A nanobody against a bacterial DUF1330 domain-containing protein

The target is a DUF1330 domain-containing protein from bacteria.

Target sequence: MSVYCIGRLTIRDPSWLEEYGPPTQDLVEKHGGRYLVRGGAMEQREGEGPLPDSMVMLEFPTKEQAIAWHEDPDYAPLRALRDSGSSLDFVLVEGTD

Starting nanobody, with each chain numbered sequentially from its first residue: QVQLVESGGGSVQAGGSLRLSCAASGNTLTVYTYGWFRQAPGKEREGVAALLTIINKPYYADSVKGRFTVSLDNAKNTVYLQMNSLKPEDTALYYCAAAVYVDEDEMLDASKYKYWGQGTQVTVSA

Predicted starting complex, target first:
């Protein structure tokens, strides 16, 4: 049963991406995950609320792997770095399969 | 780690259009910045357009604003440069480049890019 991590990112200063991007991708892969969406173009089809600056979506084979990634001690400093220049609303959603 | 291959160059008359493609392969999820650069004979390489992928934000040289559009097709890992209203002064060898990240005020600075394609020739006749 796949699990999806869905993030709405507001970016004040994108400079954190340089140190954040590659090692975060490595950690996602370490825990068996993959990116499905990483900042692609967005089109608002319904609703009147503001769009985020970016959307991210990850897929993990299990909930345990997604949580293991998110709670990996090596991710903690990367999360802090991301927070230094952005704000993230991030949810874990179980898939239907 | 990242390989870039440009295509779509050619000859066109002034006022015409061309679309350049830059196919990216390898570890493409490690890069957040793509750029298009050009070098005319006897001139230094100059930045034309760039894209900060995470926020889908384009950057353009003043000489091409309103005429050129940079975009990314994530499904194909391909960066495009749509060039409209071409002028003879747009004649150059065009290069695609990529980097993990480039500061927003340096997006058109070629020295900040790590990965480079081989170039594709664009020739605009009067």
């Amino acid at each position: 049963m796949s699990v999806y991590c869905i993030g709405r990112l507001t970016i004040r200063d994108p400079s954190w991406l340089e140190e954040y991007g590659p090692p975060t991708q490595d950690l996602v892969e370490k825990h068996g995950g993959r990116y499905l969406v990483r900042g692609g173009a967005m089109e608002q089809r319904e609703g009147e609320g503001p769009l985020p600056d970016s959307m991210v979506m990850l897929e993990f084979p299990t909930k345990e792997q997604a949580i293991a990634w998110h709670e990996d001690p090596d991710y903690a400093p990367l999360r802090a770095l991301r927070d230094s220049g952005s704000s993230l609303d991030f949810v874990l959603v179980e898939g239907t399969d | 780690q990242v390989q870039l291959v440009e295509s779509g160059g050619g000859s066109v008359q002034a006022g015409g259009s061309l679309r350049l493609s830059c196919a990216a392969s390898g570890n493409t999820l490690t890069v957040y910045t793509y750029g298009w650069f050009r070098q005319a004979p006897g001139k230094e390489r100059e930045g034309v357009a760039a894209l900060l992928t995470i926020i889908n934000k384009p950057y353009y040289a003043d000489s091409v604003k309103g005429r050129f559009t940079v975009s990314l097709d994530n499904a194909k890992n391909t960066v495009y440069l749509q060039m409209n209203s071409l002028k003879p002064e747009d004649t150059a060898l065009y290069y695609c480049a990529a980097a993990v990240y480039v500061d927003e005020d340096e997006m058109l600075d070629a020295s900040k890019y790590k990965y480079w394609g081989q170039g594709t020739q664009v020739t605009v006749s009067a």

No binding measurement stands behind what follows; the structures and the outcomes alike are computed predictions.

Step 1. The substitutions are p.Leu52Tyr + p.Ile54Ala, both in CDR2 of the binder. Leu52 lies against the target's Pro14. Ile54 covers the target's Ile11, Leu17 and Arg38, and its backbone hydrogen-bonds to Ser54 of the target. According to the prediction, the p.Leu52Tyr + p.Ile54Ala variant binds the target far worse than the working design, which stays as it was. The model cannot place the variant reliably, so no new contacts can be read. Alanine offers much less nonpolar surface than isoleucine, a likely handicap, but the pair cannot be separated.

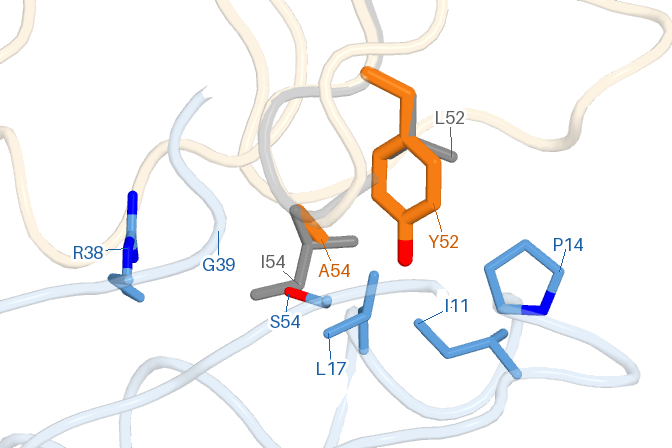
Binder substitutions p.Leu52Tyr + p.Ile54Ala, laid onto the earlier design's pose, with the old side chains gray, the new ones orange and target residues including Pro14, Ile11 and Leu17 blue. Only one of the repeated predictions is pictured each time, with dashes for its possible hydrogen bonds; the description keeps to bonds found in a majority of the models.

Step 2. Here p.Leu52Val acts alone, again at the CDR2 residue that touches the target's Pro14. The p.Leu52Val form of the binder is predicted to grip the target far less tightly, and the leucine is kept. Val52 has no lasting contact with the target. Elsewhere, the binder's Tyr32 gains a hydrogen bond to the target's Arg38, while Ile54 no longer touches that arginine. Valine is shorter than leucine and probably falls short of the proline.

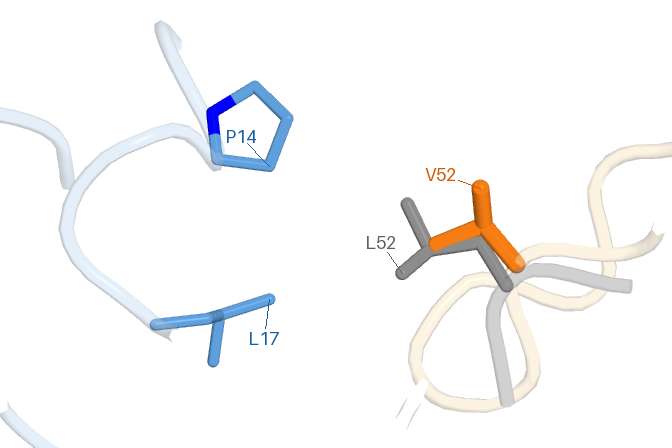
The binder's p.Leu52Val substitution near the target's Pro14 and Leu17.

Step 3. The substitutions are p.Tyr32Val + p.Leu52Ile. Tyr32, in CDR1, rests on the target's Leu17, Gly21 and Arg38; Leu52 meets Pro14. p.Tyr32Val + p.Leu52Ile, compared with the working design, is predicted to reduce affinity for the target greatly, so neither is carried forward. The modelled pose is too uncertain to show what replaces the old contacts. Losing the broad aromatic ring at 32 may contribute, though the two changes are not tested apart.

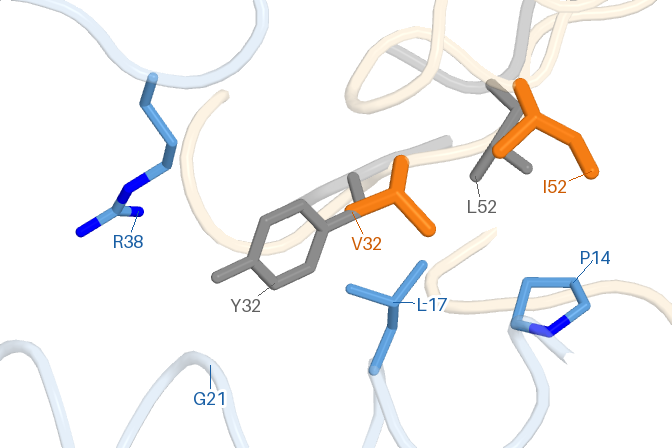
Binder substitutions p.Tyr32Val + p.Leu52Ile beside the target's Pro14, Leu17, Gly21 and Arg38.

Step 4. Two neighbors in CDR1 change: p.Leu29Gly + p.Thr30Ser. Leu29 packs against the target's Gln25, Tyr35 and Arg38, and its backbone hydrogen-bonds to Arg38. Thr30 touches Pro22, with a backbone hydrogen bond to Gln25. According to the prediction, the p.Leu29Gly + p.Thr30Ser variant binds the target better than the working design, and both substitutions are carried forward. Gly29 keeps its backbone bond, and Ser30 lies against Gly21 and Pro22. The binder's Thr28 gains a backbone hydrogen bond to Arg38, and the Asn74 side chain gains one to the backbone of the target's Gly39. Some packing is lost, including that of Ile54 on Arg38. Smaller side chains may let the loop settle into these polar contacts, but the pair shares the credit.

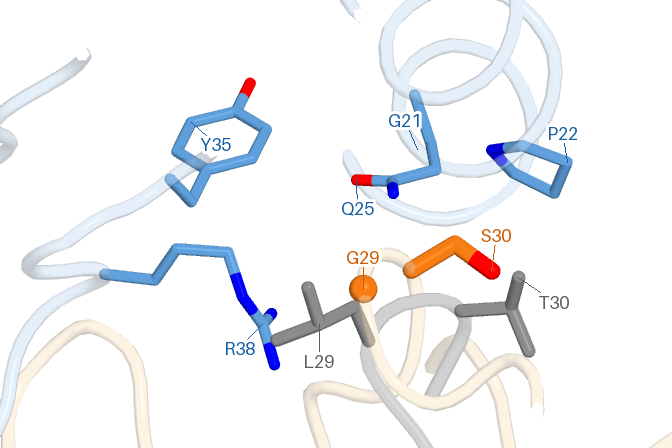
Binder substitutions p.Leu29Gly + p.Thr30Ser near the target's Gly21, Pro22, Gln25, Tyr35 and Arg38.

Step 5. The substitutions are p.Leu52Ile + p.Glu104Asp. Leu52 still packs on the target's Pro14, whereas Glu104, in CDR3, now has no lasting contact with the target. The p.Leu52Ile + p.Glu104Asp form of the binder is predicted to grip the target far less tightly, and the working design stands. Its pose is not dependable. Glu104 has little contact to lose and aspartate keeps its charge, so the change at 52 is the more likely burden, though this remains unproven.

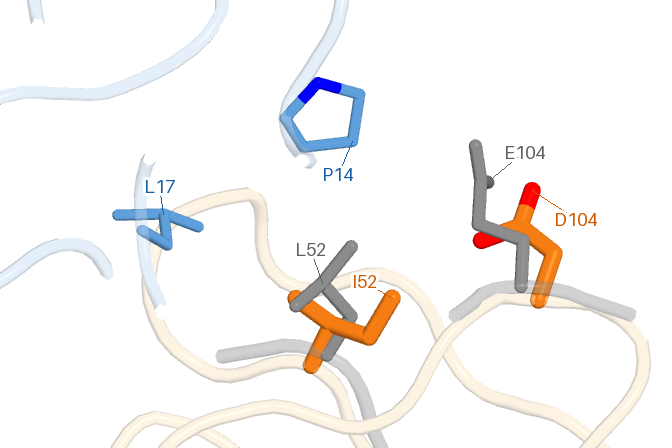
Binder substitutions p.Leu52Ile + p.Glu104Asp, with the target's Pro14 and Leu17.

Step 6. In CDR3, the step combines p.Val100Asp + p.Asp103Leu. Val100 packs against the target's Glu18 and Pro22; Asp103 only grazes Ser15. p.Val100Asp + p.Asp103Leu, compared with the working design, is predicted to reduce affinity for the target greatly, and both original residues stay. The variant has no trustworthy placement. An aspartate at 100 would put negative charge near the target's acidic Glu18, a plausible source of repulsion, but the partner change may also matter.

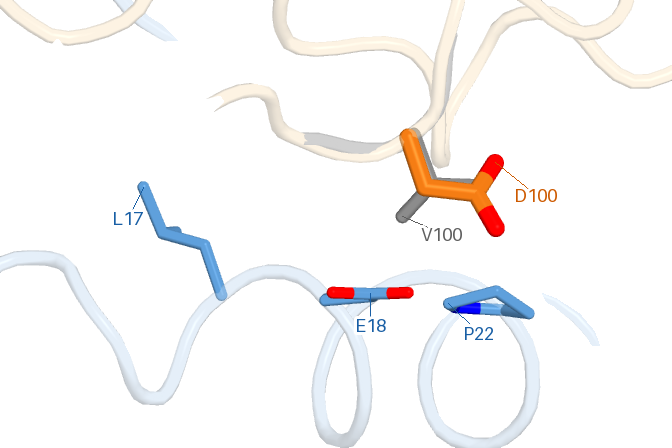
The binder's p.Val100Asp substitution near the target's Leu17, Glu18 and Pro22.

Step 7. One CDR1 residue changes: p.Val31Trp. Val31 reaches the target through its backbone, which hydrogen-bonds to Arg38. According to the prediction, the p.Val31Trp variant binds the target worse than the working design, so valine remains. Trp31 makes no lasting contact, and the backbone bonds from 28 and 31 to Arg38 both disappear. There are gains: the Ser30 side chain hydrogen-bonds to the backbone of the target's Gly21, Tyr32 touches Gly21, and Ile54 touches Arg38. The large indole probably disturbs the loop without finding a partner of its own.

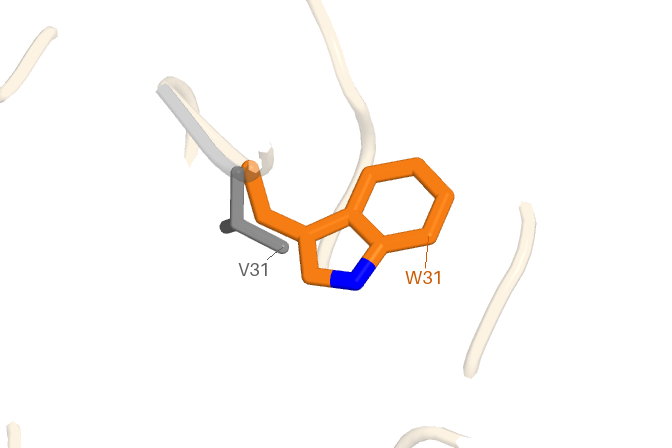
The binder's p.Val31Trp substitution in CDR1.

Step 8. The substitutions are p.Asn27Thr + p.Ile54Ala. Asn27, in CDR1, comes only marginally near the target's Gln25 and Glu29. Ile54 packs on Ile11, Leu17 and Ser54, with a backbone hydrogen bond to Ser54. The p.Asn27Thr + p.Ile54Ala form of the binder is predicted to grip the target less tightly, and it is set aside. Thr27 has no steady contact. Ala54 keeps the backbone bond but packs only on Leu17; Tyr32 gains Gly21, while Val31 loses its bond to Arg38. The shrunken nonpolar surface at 54 is a likely factor, not an isolated one.

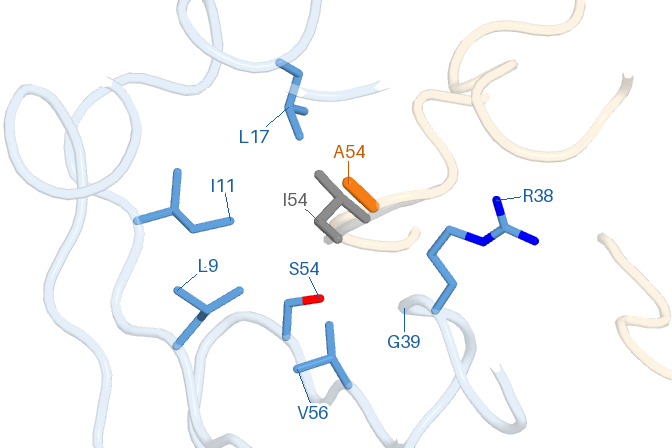
The binder's p.Ile54Ala substitution among the target's Leu9, Ile11, Leu17, Arg38 and Ser54.

Step 9. The substitutions are p.Tyr32Asp + p.Val100Gln. Tyr32 packs on the target's Leu17 and Arg38, and Val100 on Glu18 and Pro22. p.Tyr32Asp + p.Val100Gln, compared with the working design, is predicted to reduce affinity for the target greatly; neither is adopted. No reliable pose emerges. Both changes swap nonpolar packing surface for polar groups, which probably suits these contacts poorly, even with Arg38 close to position 32.

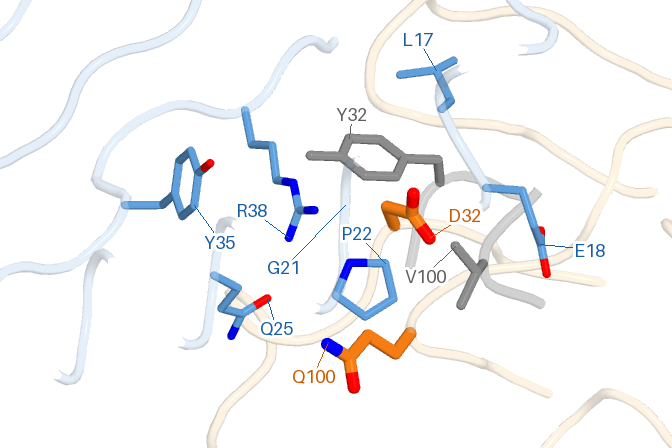
Binder substitutions p.Tyr32Asp + p.Val100Gln near the target's Leu17, Glu18, Pro22 and Arg38.

Step 10. A single CDR3 change, p.Tyr101Thr, replaces a residue that spans the target's Pro14, Ser15, Leu17 and Glu18. According to the prediction, the p.Tyr101Thr variant binds the target far worse than the working design, which keeps its tyrosine. The model no longer settles on a clear arrangement. Threonine is far smaller and lacks an aromatic ring, so it probably cannot cover the same four residues.

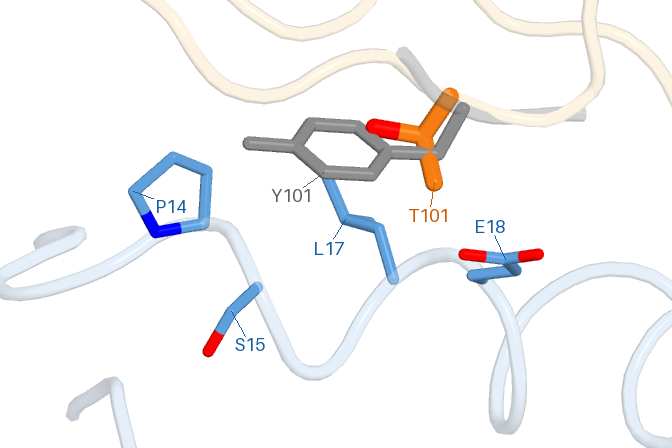
The binder's p.Tyr101Thr substitution facing the target's Pro14, Ser15, Leu17 and Glu18.

Step 11. The substitutions are p.Ile54Phe + p.Glu104Phe. Ile54 packs on the target's Ile11, Leu17 and Ser54 and hydrogen-bonds to Ser54 through its backbone; Glu104 has no steady contact. The p.Ile54Phe + p.Glu104Phe form of the binder is predicted to grip the target more tightly, and both substitutions join the working design. Phe54 keeps the backbone bond and packs on Leu9, Ile11, Trp16, Leu17, Arg38, Ser54 and Val56. Phe104 still has no steady contact. The larger aromatic surface at 54 offers the likelier explanation, although the pair is not separated.

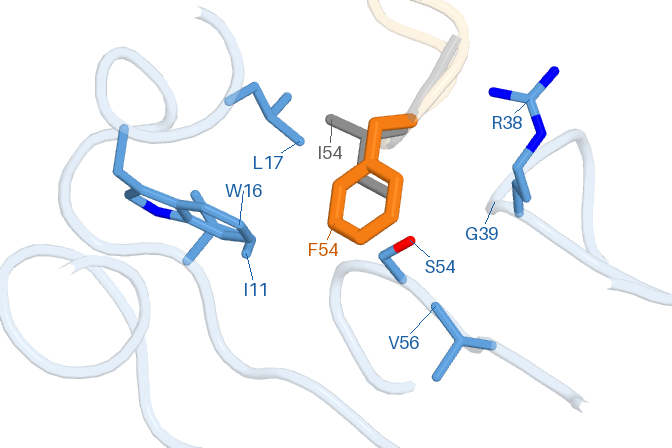
The binder's p.Ile54Phe substitution among the target's Ile11, Trp16, Leu17, Arg38, Ser54 and Val56.

Step 12. The substitutions are p.Tyr32Val + p.Leu52Phe. Tyr32 packs on the target's Leu17 and Arg38, and Leu52 on Pro14. p.Tyr32Val + p.Leu52Phe, compared with the working design, is predicted to reduce affinity for the target greatly, and both residues are retained. With no firm pose, the cause stays open; a missing ring at 32 and a bulkier side chain at 52 could each contribute.

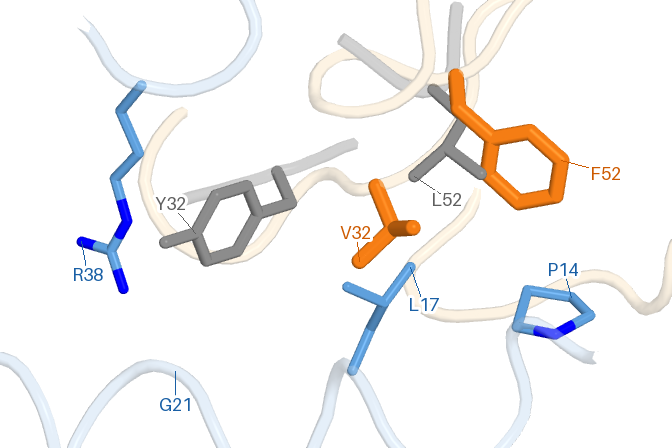
Binder substitutions p.Tyr32Val + p.Leu52Phe near the target's Pro14, Leu17, Gly21 and Arg38.

Step 13. Only p.Tyr32Phe is made, at the CDR1 residue that lies on the target's Leu17 and Arg38. According to the prediction, the p.Tyr32Phe variant binds the target better than the working design, and phenylalanine is carried forward. Phe32 packs on Leu17, Gly21 and Arg38. The Asn27 side chain now hydrogen-bonds to Gln25; Ser30 bonds to the backbone of Gly21 through its side chain and to Gln25 through its backbone. The backbone bonds from 28 and 31 to Arg38 are lost. Phenylalanine keeps the ring but drops a polar hydroxyl, which probably suits this packing role.

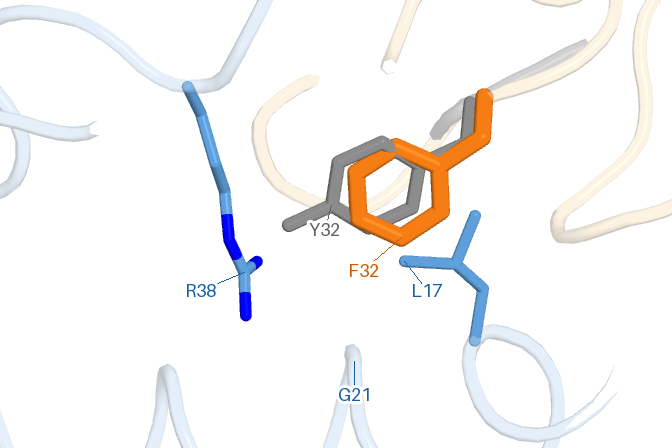
The binder's p.Tyr32Phe substitution beside the target's Leu17, Gly21 and Arg38.

Step 14. In CDR2, the substitutions are p.Phe54Leu + p.Asn56Phe. Phe54 has the broad packing described in step 11; Asn56 touches the target's Gly40 and Ala41. The p.Phe54Leu + p.Asn56Phe form of the binder is predicted to grip the target far less tightly, and neither change is kept. Leu54 retains its backbone bond but no longer reaches Leu9, Trp16 or Val56, and Phe56 touches only Ala41. The hydrogen bonds gained by Asn27 and Ser30 in step 13 vanish. Leucine's smaller surface is one likely cost.

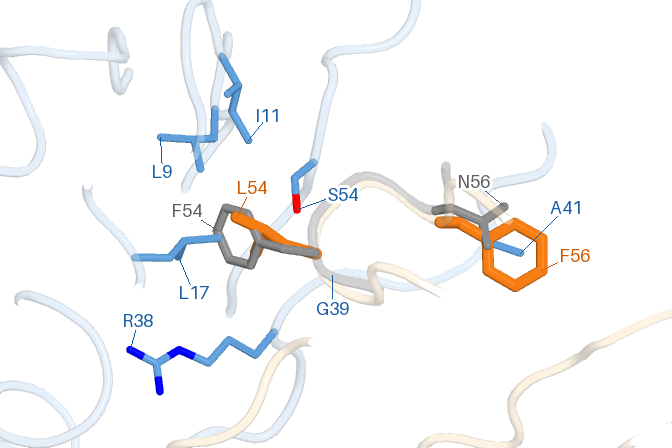
Binder substitutions p.Phe54Leu + p.Asn56Phe near the target's Leu9, Ile11, Leu17, Ala41 and Ser54.

Step 15. The substitutions are p.Ser30Phe + p.Phe54Asp. Ser30 packs on the target's Gly21 and Pro22 and hydrogen-bonds with Gly21, Gln25 and Arg38; Phe54 sits in its largely nonpolar surroundings. p.Ser30Phe + p.Phe54Asp, compared with the working design, is predicted to reduce affinity for the target greatly, leaving the working design in place. The pose is unreliable. A charged aspartate is probably a poor substitute for an aromatic ring there, while phenylalanine at 30 cannot replace serine's side-chain hydrogen bonds.

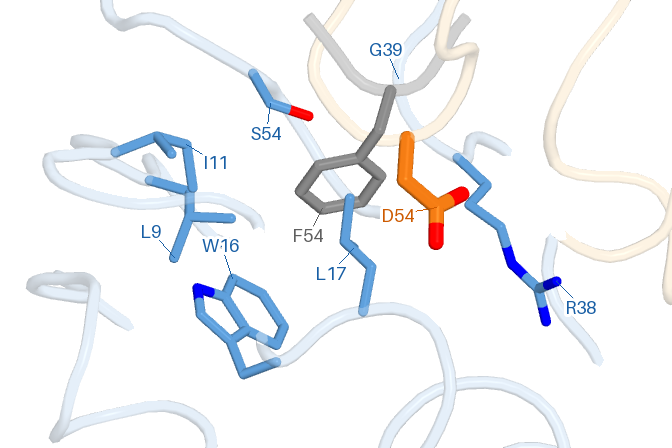
The binder's p.Phe54Asp substitution among the target's Leu9, Ile11, Trp16, Leu17 and Arg38.

Step 16. The substitutions are p.Ile55His + p.Val100Tyr. Ile55, in CDR2, packs on the target's Ile11 and Asp53; Val100, in CDR3, on Glu18 and Pro22. According to the prediction, the p.Ile55His + p.Val100Tyr variant binds the target far worse than the working design, so both original side chains remain. No confident contacts explain the drop. Histidine is more polar than isoleucine and tyrosine much larger than valine; either could disturb the fit.

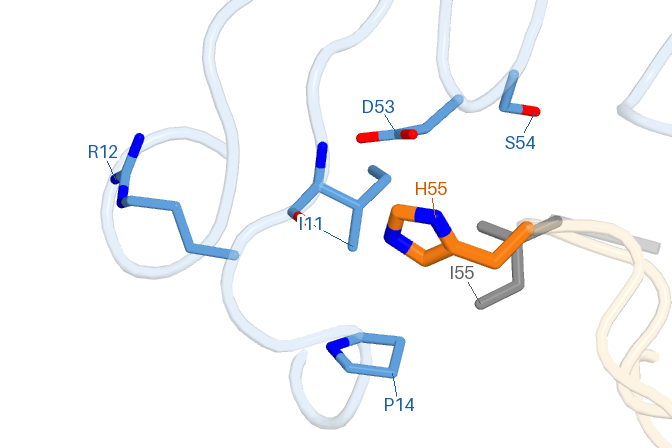
The binder's p.Ile55His substitution, laid onto the earlier design's pose, near the target's Ile11, Pro14 and Asp53.

Step 17. The substitutions are p.Ser30Arg + p.Phe54Leu, at the hydrogen-bonding serine of CDR1 and the broadly packed phenylalanine of CDR2. The p.Ser30Arg + p.Phe54Leu form of the binder is predicted to grip the target far less tightly, and it is not adopted. Arg30 packs on the target's Pro22 and Gln25 and forms a salt bridge with Asp26, but serine's hydrogen bonds are gone, as is Asn27's bond to Gln25. Leu54 loses Leu9 and Val56. The new salt bridge apparently does not repay these combined losses.

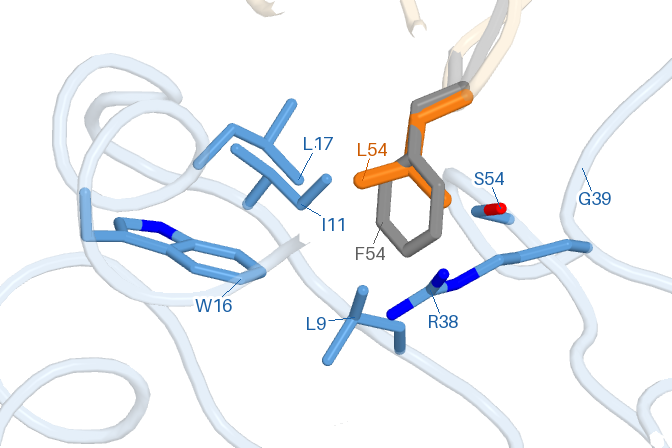
The binder's p.Phe54Leu substitution among the target's Leu9, Ile11, Trp16, Leu17 and Arg38.

The overall best is the design reached at step 13, carrying p.Leu29Gly + p.Thr30Ser + p.Tyr32Phe + p.Ile54Phe + p.Glu104Phe. It is predicted to bind far better than the starting nanobody, with a confidently modelled interface.

Final sequence: QVQLVESGGGSVQAGGSLRLSCAASGNTGSVFTYGWFRQAPGKEREGVAALLTFINKPYYADSVKGRFTVSLDNAKNTVYLQMNSLKPEDTALYYCAAAVYVDFDEMLDASKYKYWGQGTQVTVSA

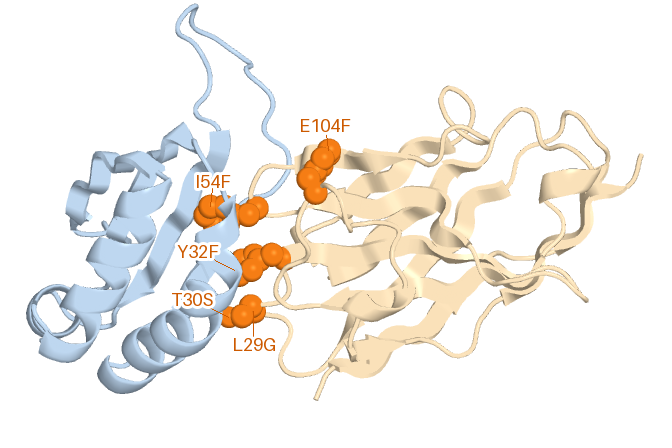
The whole final complex, with the target pale blue, the binder pale orange and the side chains that differ from the start shown as orange spheres.

What this target wants from a binder is, above all, well-fitted nonpolar surface. The predictions favor phenylalanine at binder position 54, over the target's Leu9, Ile11, Trp16 and Leu17; alanine, leucine and aspartate all accompany losses there, though always alongside another change. At 32, phenylalanine is favored over tyrosine in a direct test, while valine and aspartate appear only in weaker pairs. Leucine at 52 deserves protection: valine alone is costly, and isoleucine, phenylalanine and tyrosine fare no better in combination. Tyrosine at 101 should stay, since threonine alone is predicted to cost much.

Around these anchors, the predictions favor a compact CDR1, with glycine at 29 and a small, hydrogen-bonding serine at 30, and they disfavor tryptophan at 31. Valine at 100 and isoleucine at 55 are best left alone, although their replacements were never tested singly. The safest course is to avoid polar or charged groups in the nonpolar contacts, and not to assume that added bulk or a new salt bridge will make up for a lost fit.